# Designing a minibinder against an RCK domain protein

Our target was an RCK N-terminal domain-containing protein from Acidithiobacillaceae.

Target sequence: MPLKDHYIIVGDTPLARNSYRQLKDRGQVVRVILLRQPDDTYFQAEDVIIGDASDTDVLNQVQANVAAAVLALRADDSENAFIILATRELQGSAKTVAAVNDSKNLKRVQRVQPDMIIAPQVIGGEVLAMALNGEELSSDAILKMFQGNNQR

Starting binder sequence: DDDIKKELKKLLRRVPRYARIFGIDNDDEIVEMIRYLEEKIKNGDDDIDVKELWKDLKREILKSIV

Modelled complex:
Amino acid sequence: MPLKDHYIIVGDTPLARNSYRQLKDRGQVVRVILLRQPDDTYFQAEDVIIGDASDTDVLNQVQANVAAAVLALRADDSENAFIILATRELQGSAKTVAAVNDSKNLKRVQRVQPDMIIAPQVIGGEVLAMALNGEELSSDAILKMFQGNNQR
Amino acid sequence: DDDIKKELKKLLRRVPRYARIFGIDNDDEIVEMIRYLEEKIKNGDDDIDVKELWKDLKREILKSIV
């Protein structure tokens, strides 16, 4: 069976691990790109590819051009930006998701125009402030927090 | 050695494109990377590990976007 509409996760952060589990639990096909073999068996071995995801040859190895999404979830925000750029070079239809671990890098990551940004500290702080100020936490407000181009 | 030359030409297109996105395309380090790639292509050098070179170039680009 050729890969199509699968999910590609890049990184071995807690966010990457949780995202892997959540997608697998929902019956999705997932591949994980790591720079080196993991020390444990958290990821199923058949799902793991060793390589640098900022290299388009590595992304081609997992058919990223026909993936549903590529999730750049490494701890290094600039590396995540390079992964998004490499994914866009394939000119496929995959949604691009980038983690921003340090809010000072948000604008840098936004420059590569990922479809979605996951910035846990920024989102967490915004949600907390809304709750403390008695603001309504609507589904639309939450979804906008993940948009790559946040137009405040 | 056509495979190495092809891969070096990919890098020669990629480096300035990435540098422009981060606003560092005029930095001395980026200009030197471009000259280095041009020299390697011109001389037909075939002793280059292109994957390791790209790893080094990424590291240098990341240093430049402080």

All the structures and effects on binding here were computed by a structure prediction model, and none was measured.

## Around the target's E79, F82 and L85

Let's begin with K58N, in the binder's third helix. The lysine formed salt bridges with the target's D52 and E79 and a hydrogen bond with its S54. The change was predicted to weaken binding, and the variant could not be placed on the target with confidence. Asparagine, being short and neutral, was probably a poor substitute for a long, positive side chain between acidic groups.

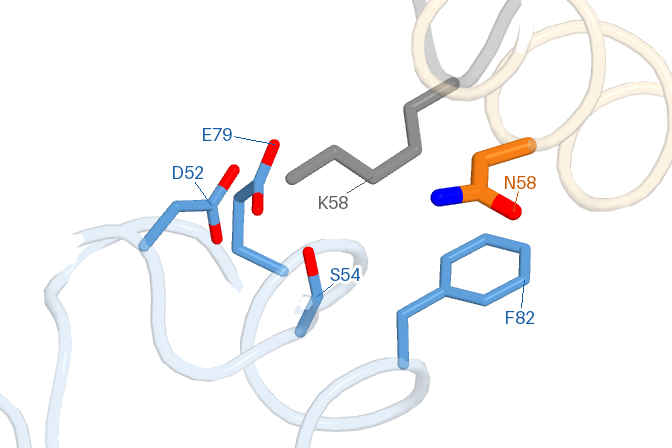
K58N beside the target's D52, S54, E79 and F82, with the old side chain in gray, the new one in orange and target residues in blue. Here and below, any dashes link polar atoms that lie close in one sampled model; some don't hold up in repeat predictions, and the text doesn't count them.

Over in the first helix, F22K replaced a phenylalanine that lay against the target's L85, R108 and V112 and made a backbone hydrogen bond with its R111. Predicted binding weakened, and no reliable pose emerged. The likely trouble was putting a charge where a ring had covered largely nonpolar surface.

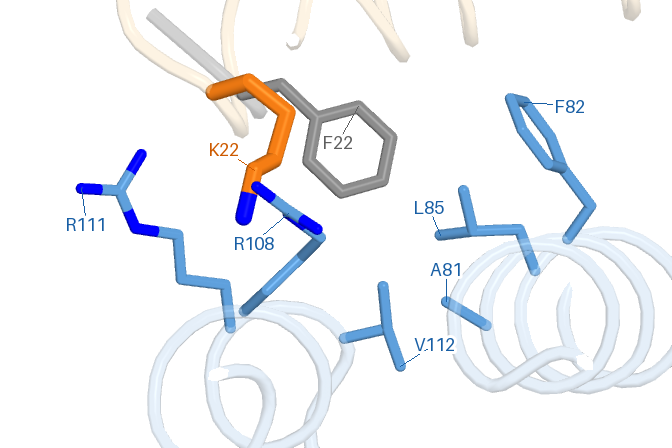
F22K, overlaid on the earlier design's pose, near the target's L85, R108, R111 and V112.

What about small, nonpolar residues at both positions? F22A/K58V replaced the ring beside the target's L85 and the lysine paired with its D52 and E79. This, too, was predicted to weaken binding, with the binder's position left uncertain. Lost packing, lost charge pairing or both could have been responsible.

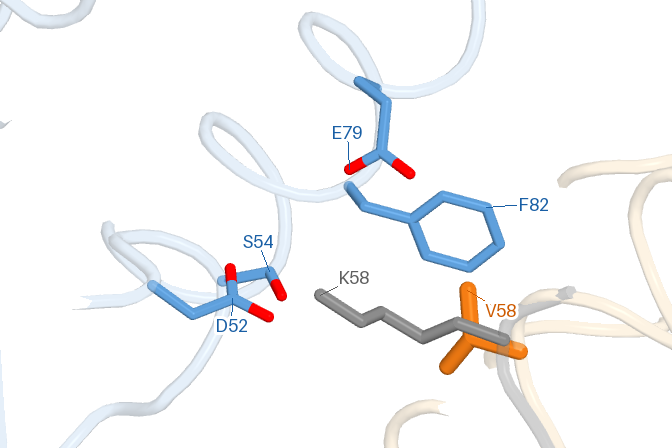
K58V, overlaid on the earlier design's pose, near the target's D52, S54, E79 and F82.

R14K/I61N changed a first-helix arginine that formed a salt bridge with the target's E89, and a third-helix isoleucine that rested on its F82. The prediction was for weaker binding, without a dependable pose, so the starting design stayed in place. Lysine kept the charge but offered fewer ways to hydrogen bond, while asparagine put a polar group beside an aromatic ring. Either might have mattered.

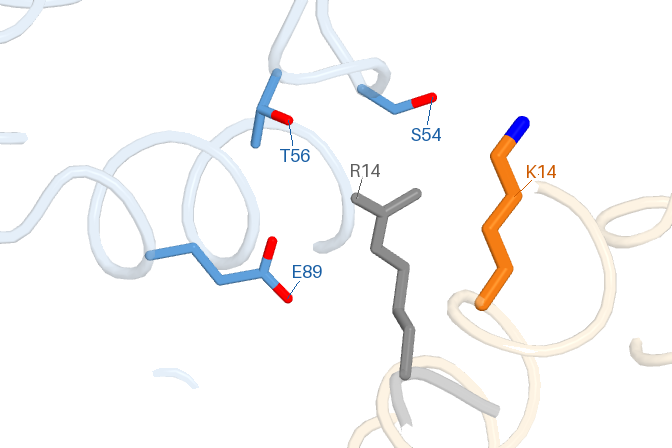
R14K with the target's S54, T56 and E89.

Next came Y18D/I65M. The tyrosine, in the first helix, touched the target's F82 and L85 and hydrogen bonded to its E89. The isoleucine, near the end of the third helix, met the target's R108 through packing and a backbone hydrogen bond. Together, the changes were predicted to strengthen binding, and this became the best design so far.

The new D18 still touched the target's L85, and M65 lay against its R108. But notice what happened elsewhere. The binder's R14 and R17 lost their salt bridges with the target's E89, R14 gained hydrogen bonds to the target backbone at S54 and F82, and the binder's K10 paired with the target's D57. Perhaps removing the bulky tyrosine let the first helix settle differently, although neither change was tested alone.

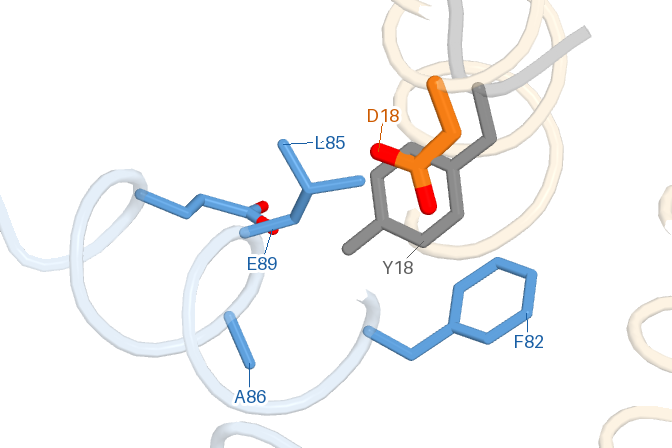
Y18D with the target's F82, L85, A86 and E89.

## The second helix

With D18 and M65 carried forward, I30V shortened a residue in the binder's second helix that had no consistent contact with the target. It was predicted to weaken binding, and the pose became uncertain. The contacts did not explain this, though the missing methyl group may have mattered to the binder's own packing.

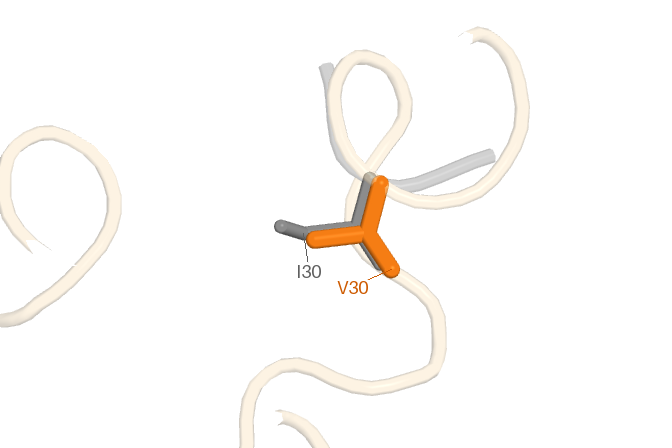
I30V, with no target residue close enough to be drawn.

## Along the first and third helices

In R17Q/I21D/M65I, the binder's R17 had only grazed the target's R88 and E89, whereas its I21 sat against the target's L85, R111 and V112, and its M65 against R108. Predicted binding weakened sharply, and there was no trustworthy arrangement to inspect. An aspartate facing leucine and valine was a plausible culprit, but we cannot separate it from the other changes, including the return to isoleucine at 65.

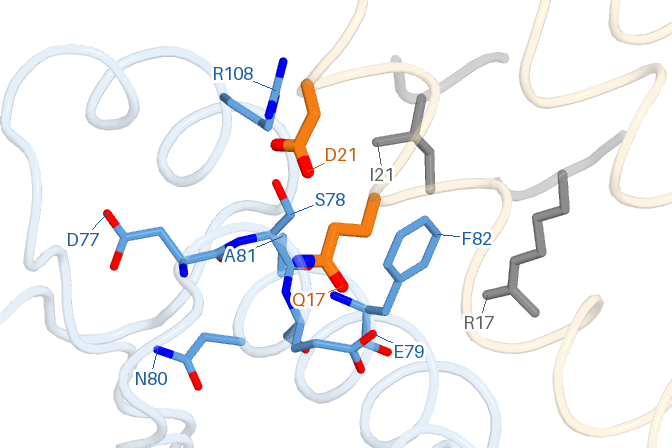
I21D and R17Q, overlaid on the earlier design's pose, with target residues including S78, E79, F82 and R108.

K51F/L62V lay entirely in the third helix, where the lysine just brushed the target's D55 and the leucine leaned on its S78 and F82. The pair was predicted to weaken binding greatly and gave no settled pose. Valine may have been too short to fill the leucine's place, or the new phenylalanine may have been unsuited to an acidic edge of the site.

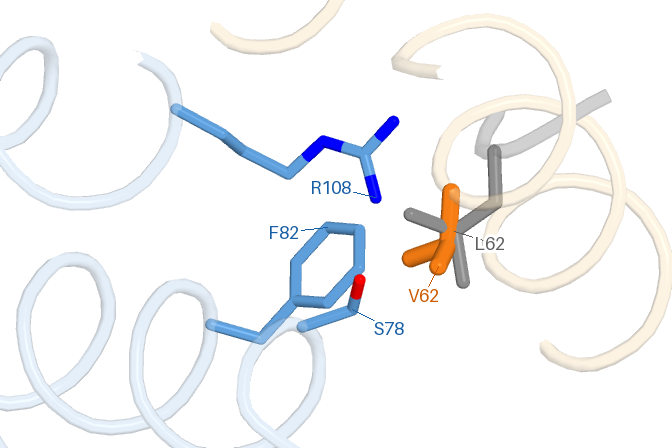
L62V, overlaid on the earlier design's pose, near the target's S78, F82 and R108.

Now consider D18N/W54Y/K58L. The aspartate touched the target's L85. In the third helix, the binder's W54 and K58 each hydrogen bonded to the target's S54 and pressed on its F82, and the lysine also held its salt bridges with D52 and E79. Much weaker binding was predicted, with no clear placement. Leucine could make none of the lysine's polar interactions, a likely cost, though the other changes may have added to it.

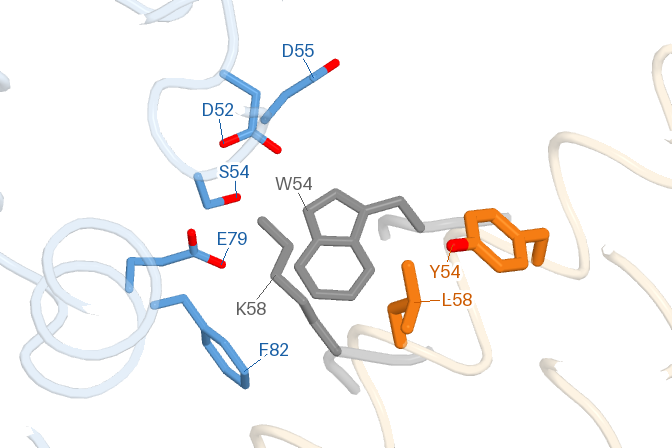
K58L and W54Y, overlaid on the earlier design's pose, near the target's D52, S54, E79 and F82.

R14I/R17H/L62Y replaced the arginine that bonded to the target backbone at S54 and F82 and touched its A86. It also changed the arginine skimming the target's R88 and E89, and the leucine on its S78 and F82. Modelled binding fell steeply, and the new contacts could not be read reliably. The loss of those backbone bonds was one possible cause, and crowding by the larger tyrosine was another.

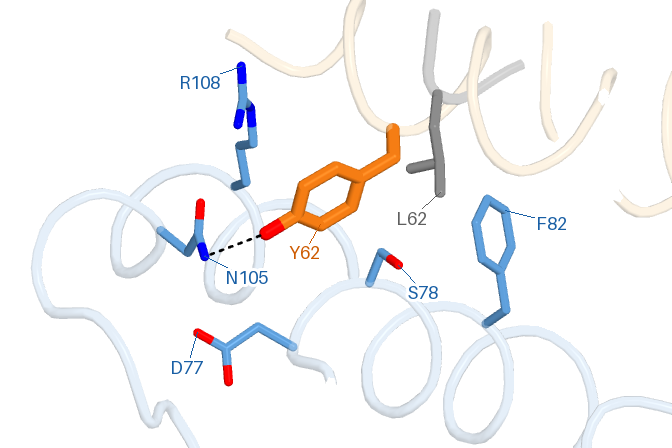
L62Y with the target's D77, S78, F82, N105 and R108.

Of the residues changed in D3R/E60A/I61M, only the isoleucine had a steady partner, the target's F82. The binder's D3, in the first helix, and E60, in the third, had none. This variant was predicted to strengthen binding, and all its changes were kept in the best design so far. M61 still lay on the target's F82, while R3 and A60 made no lasting contact, so the contacts offered little explanation. Flexible methionine might have fitted the ring better, or a less negative binder might have suited a site bearing several acidic residues.

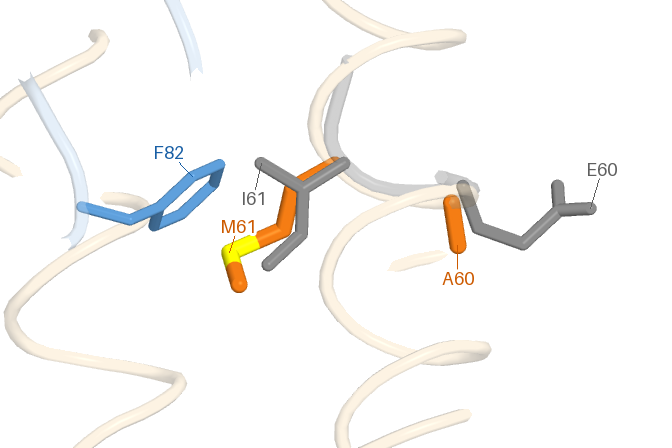
I61M and E60A with the target's F82.

## The side chains surrounding the target's F82

On that background, R14L changed only the arginine that touched the target's A86 and hydrogen bonded to its backbone at S54 and F82. Binding was predicted to weaken substantially, and no convincing pose remained. A leucine side chain can pack but cannot donate hydrogen bonds, so arginine's reach and polar tip probably mattered. That reading also fitted the earlier variants carrying lysine or isoleucine here.

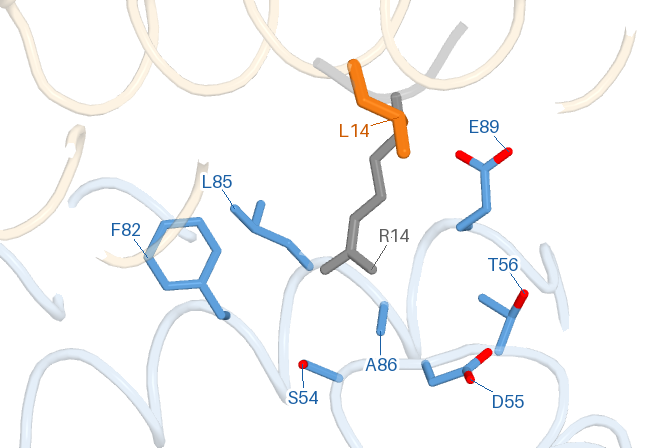
R14L with target residues including S54, F82, A86 and E89.

M61Q exchanged the methionine on the target's F82 for a side chain of similar length. The result was a large predicted weakening of binding, with the complex poorly defined. Isoleucine and methionine had both served here, whereas asparagine and glutamine appeared only in variants that fared worse. This suggested that the ring favored a nonpolar neighbor.

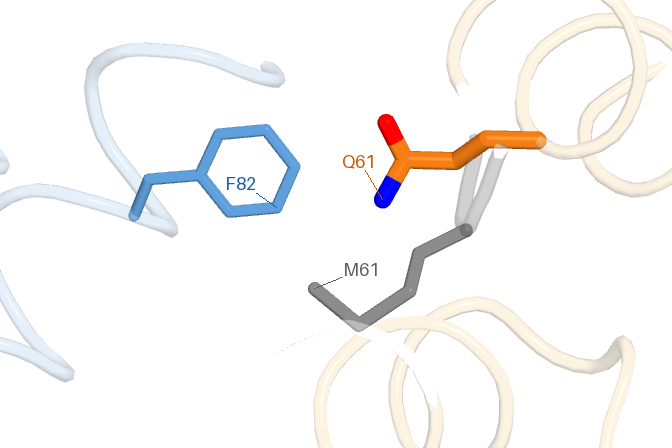
M61Q with the target's F82.

Then came D18W/F22R/K58Y. The aspartate touched the target's L85, the phenylalanine nestled among its A81, F82, L85, R108 and V112, and the lysine engaged its D52, S54, E79 and F82. The combination was predicted to weaken binding severely, and the binder had no assured position. With added bulk at 18, a charge at 22 and no charge at 58, there were several plausible causes and no way to choose among them.

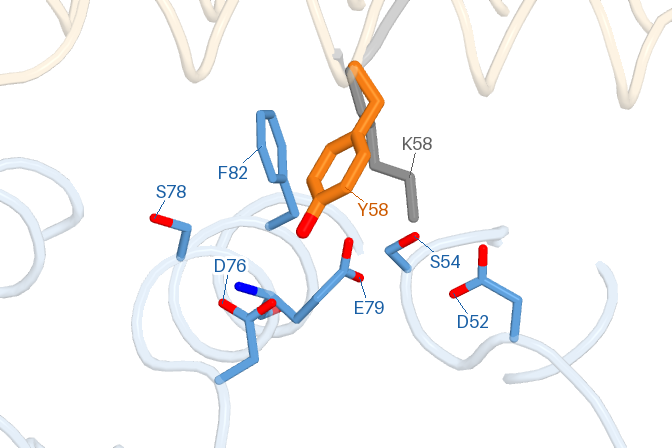
K58Y, overlaid on the earlier design's pose, with target residues including D52, S54, E79 and F82.

I21N/F22H/L62M altered the neighboring residues that covered the target's L85 and V112, along with the leucine against its S78 and F82. Computed binding was far weaker, and the pose was unresolved. Making positions 21 and 22 more polar probably spoiled their fit to a hydrophobic patch, in line with earlier variants. The methionine's own effect remained unknown.

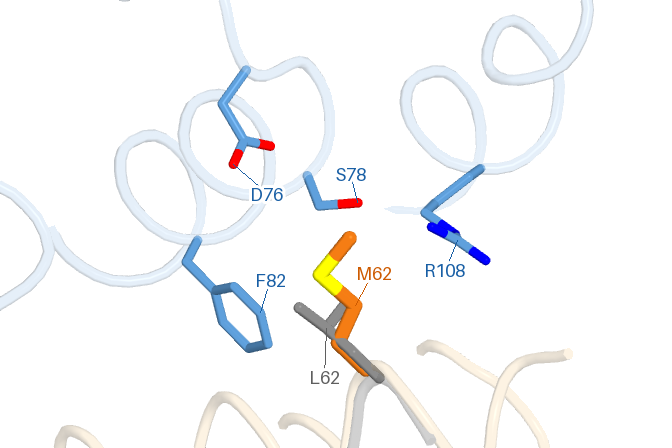
L62M, overlaid on the earlier design's pose, near the target's D76, S78, F82 and R108.

K58Q brought us back to the lysine that paired with the target's D52 and E79, hydrogen bonded to its S54 and lay along its F82. The change was predicted to weaken binding greatly, and this time we could examine the contacts. Glutamine kept the hydrogen bond but lost the salt bridges and the packing. Elsewhere, the binder's K10 parted from the target's D57 and the binder's W54 from the target's F82, although M65 gained contact with that ring. The hydrogen bond alone was apparently not enough. Every replacement tried at 58 was neutral, and each variant fared worse, which pointed to the positive charge.

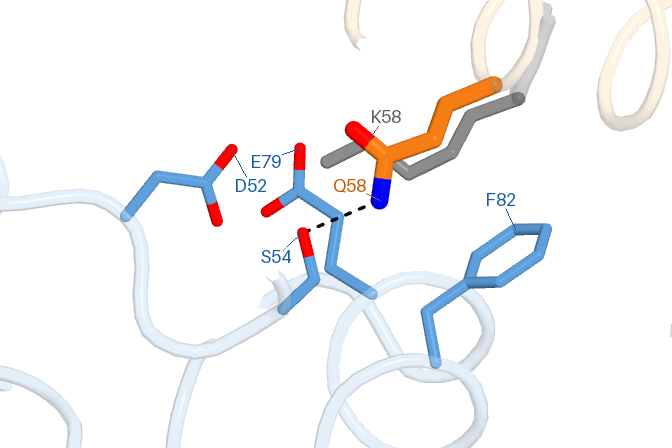
K58Q with the target's D52, S54, E79 and F82.

W54F swapped one aromatic residue for another, where the binder's tryptophan hydrogen bonded to the target's S54 and rested against its F82. Predicted binding dropped a long way, leaving no secure pose. Phenylalanine is smaller and lacks the indole NH, so the position probably called for more than an aromatic ring. Tyrosine had also appeared here in a variant that fared poorly, though alongside other changes.

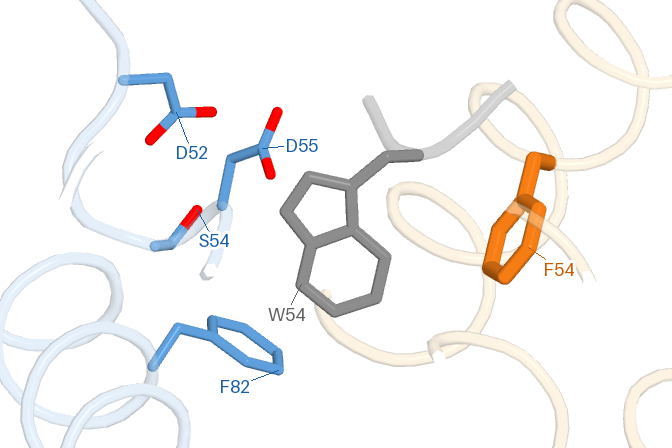
W54F, overlaid on the earlier design's pose, near the target's D52, S54, D55 and F82.

L62I moved the branch point of the side chain lying on the target's S78 and F82. It was predicted to strengthen binding, and the change was kept. Isoleucine retained the same partners, while the binder's K58 gained packing against the target's E79 and its M65 against the target's F82. A different shape at the same size may have seated the third helix more snugly. Valine, tyrosine and methionine had been tried here only in combinations, so they told us less.

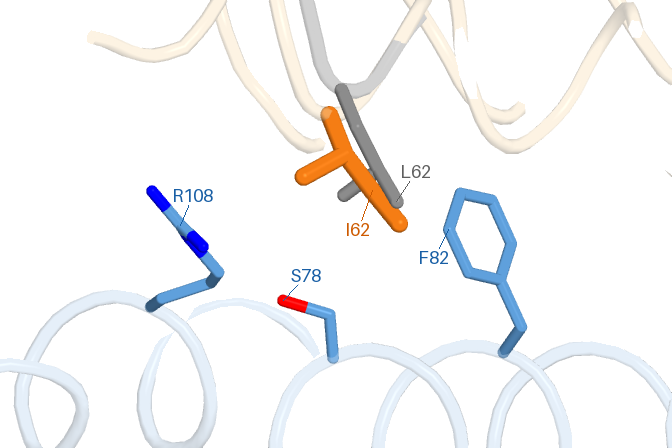
L62I with the target's S78, F82 and R108.

## The interface as a whole

That variant was the best design overall. It carried D3R/Y18D/E60A/I61M/L62I/I65M and was predicted to bind far more strongly than the starting design, with a confidently modelled interface.

Final binder sequence: DDRIKKELKKLLRRVPRDARIFGIDNDDEIVEMIRYLEEKIKNGDDDIDVKELWKDLKRAMIKSMV

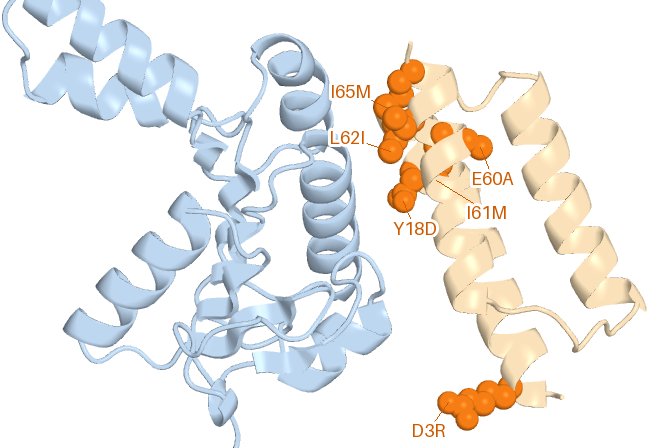
The whole final complex, with the target in pale blue, the binder in pale orange and side chains that differ from the start as orange spheres.

So what did this target want from a binder? The predictions favored nonpolar cover for its F82, L85 and V112. The binder supplied that with I21 and F22 in the first helix and M61, I62 and M65 in the third, and isoleucine was preferred to leucine at 62.

Around that patch, they favored particular polar partners: lysine at binder position 58 for the target's D52 and E79, tryptophan at 54 for its S54 and F82, and arginine at 14 for its backbone. At the rim of the final model, the binder's K10 paired with the target's D57, and its R13 and R17 with the target's E89. The binder's D18 touched the target's F82 and L85, but like R3, A60, M61 and M65, it arrived in a combination and earned no separate credit for a gain.

The predictions argued against polar or charged residues at binder positions 22 and 61, and less directly at 21. They also disfavored neutralizing K58, making position 14 hydrophobic, reducing W54 to phenylalanine, and even trimming I30, away from the interface. What they favored was a closely fitted hydrophobic center, with long, positive side chains reaching the target's acidic border.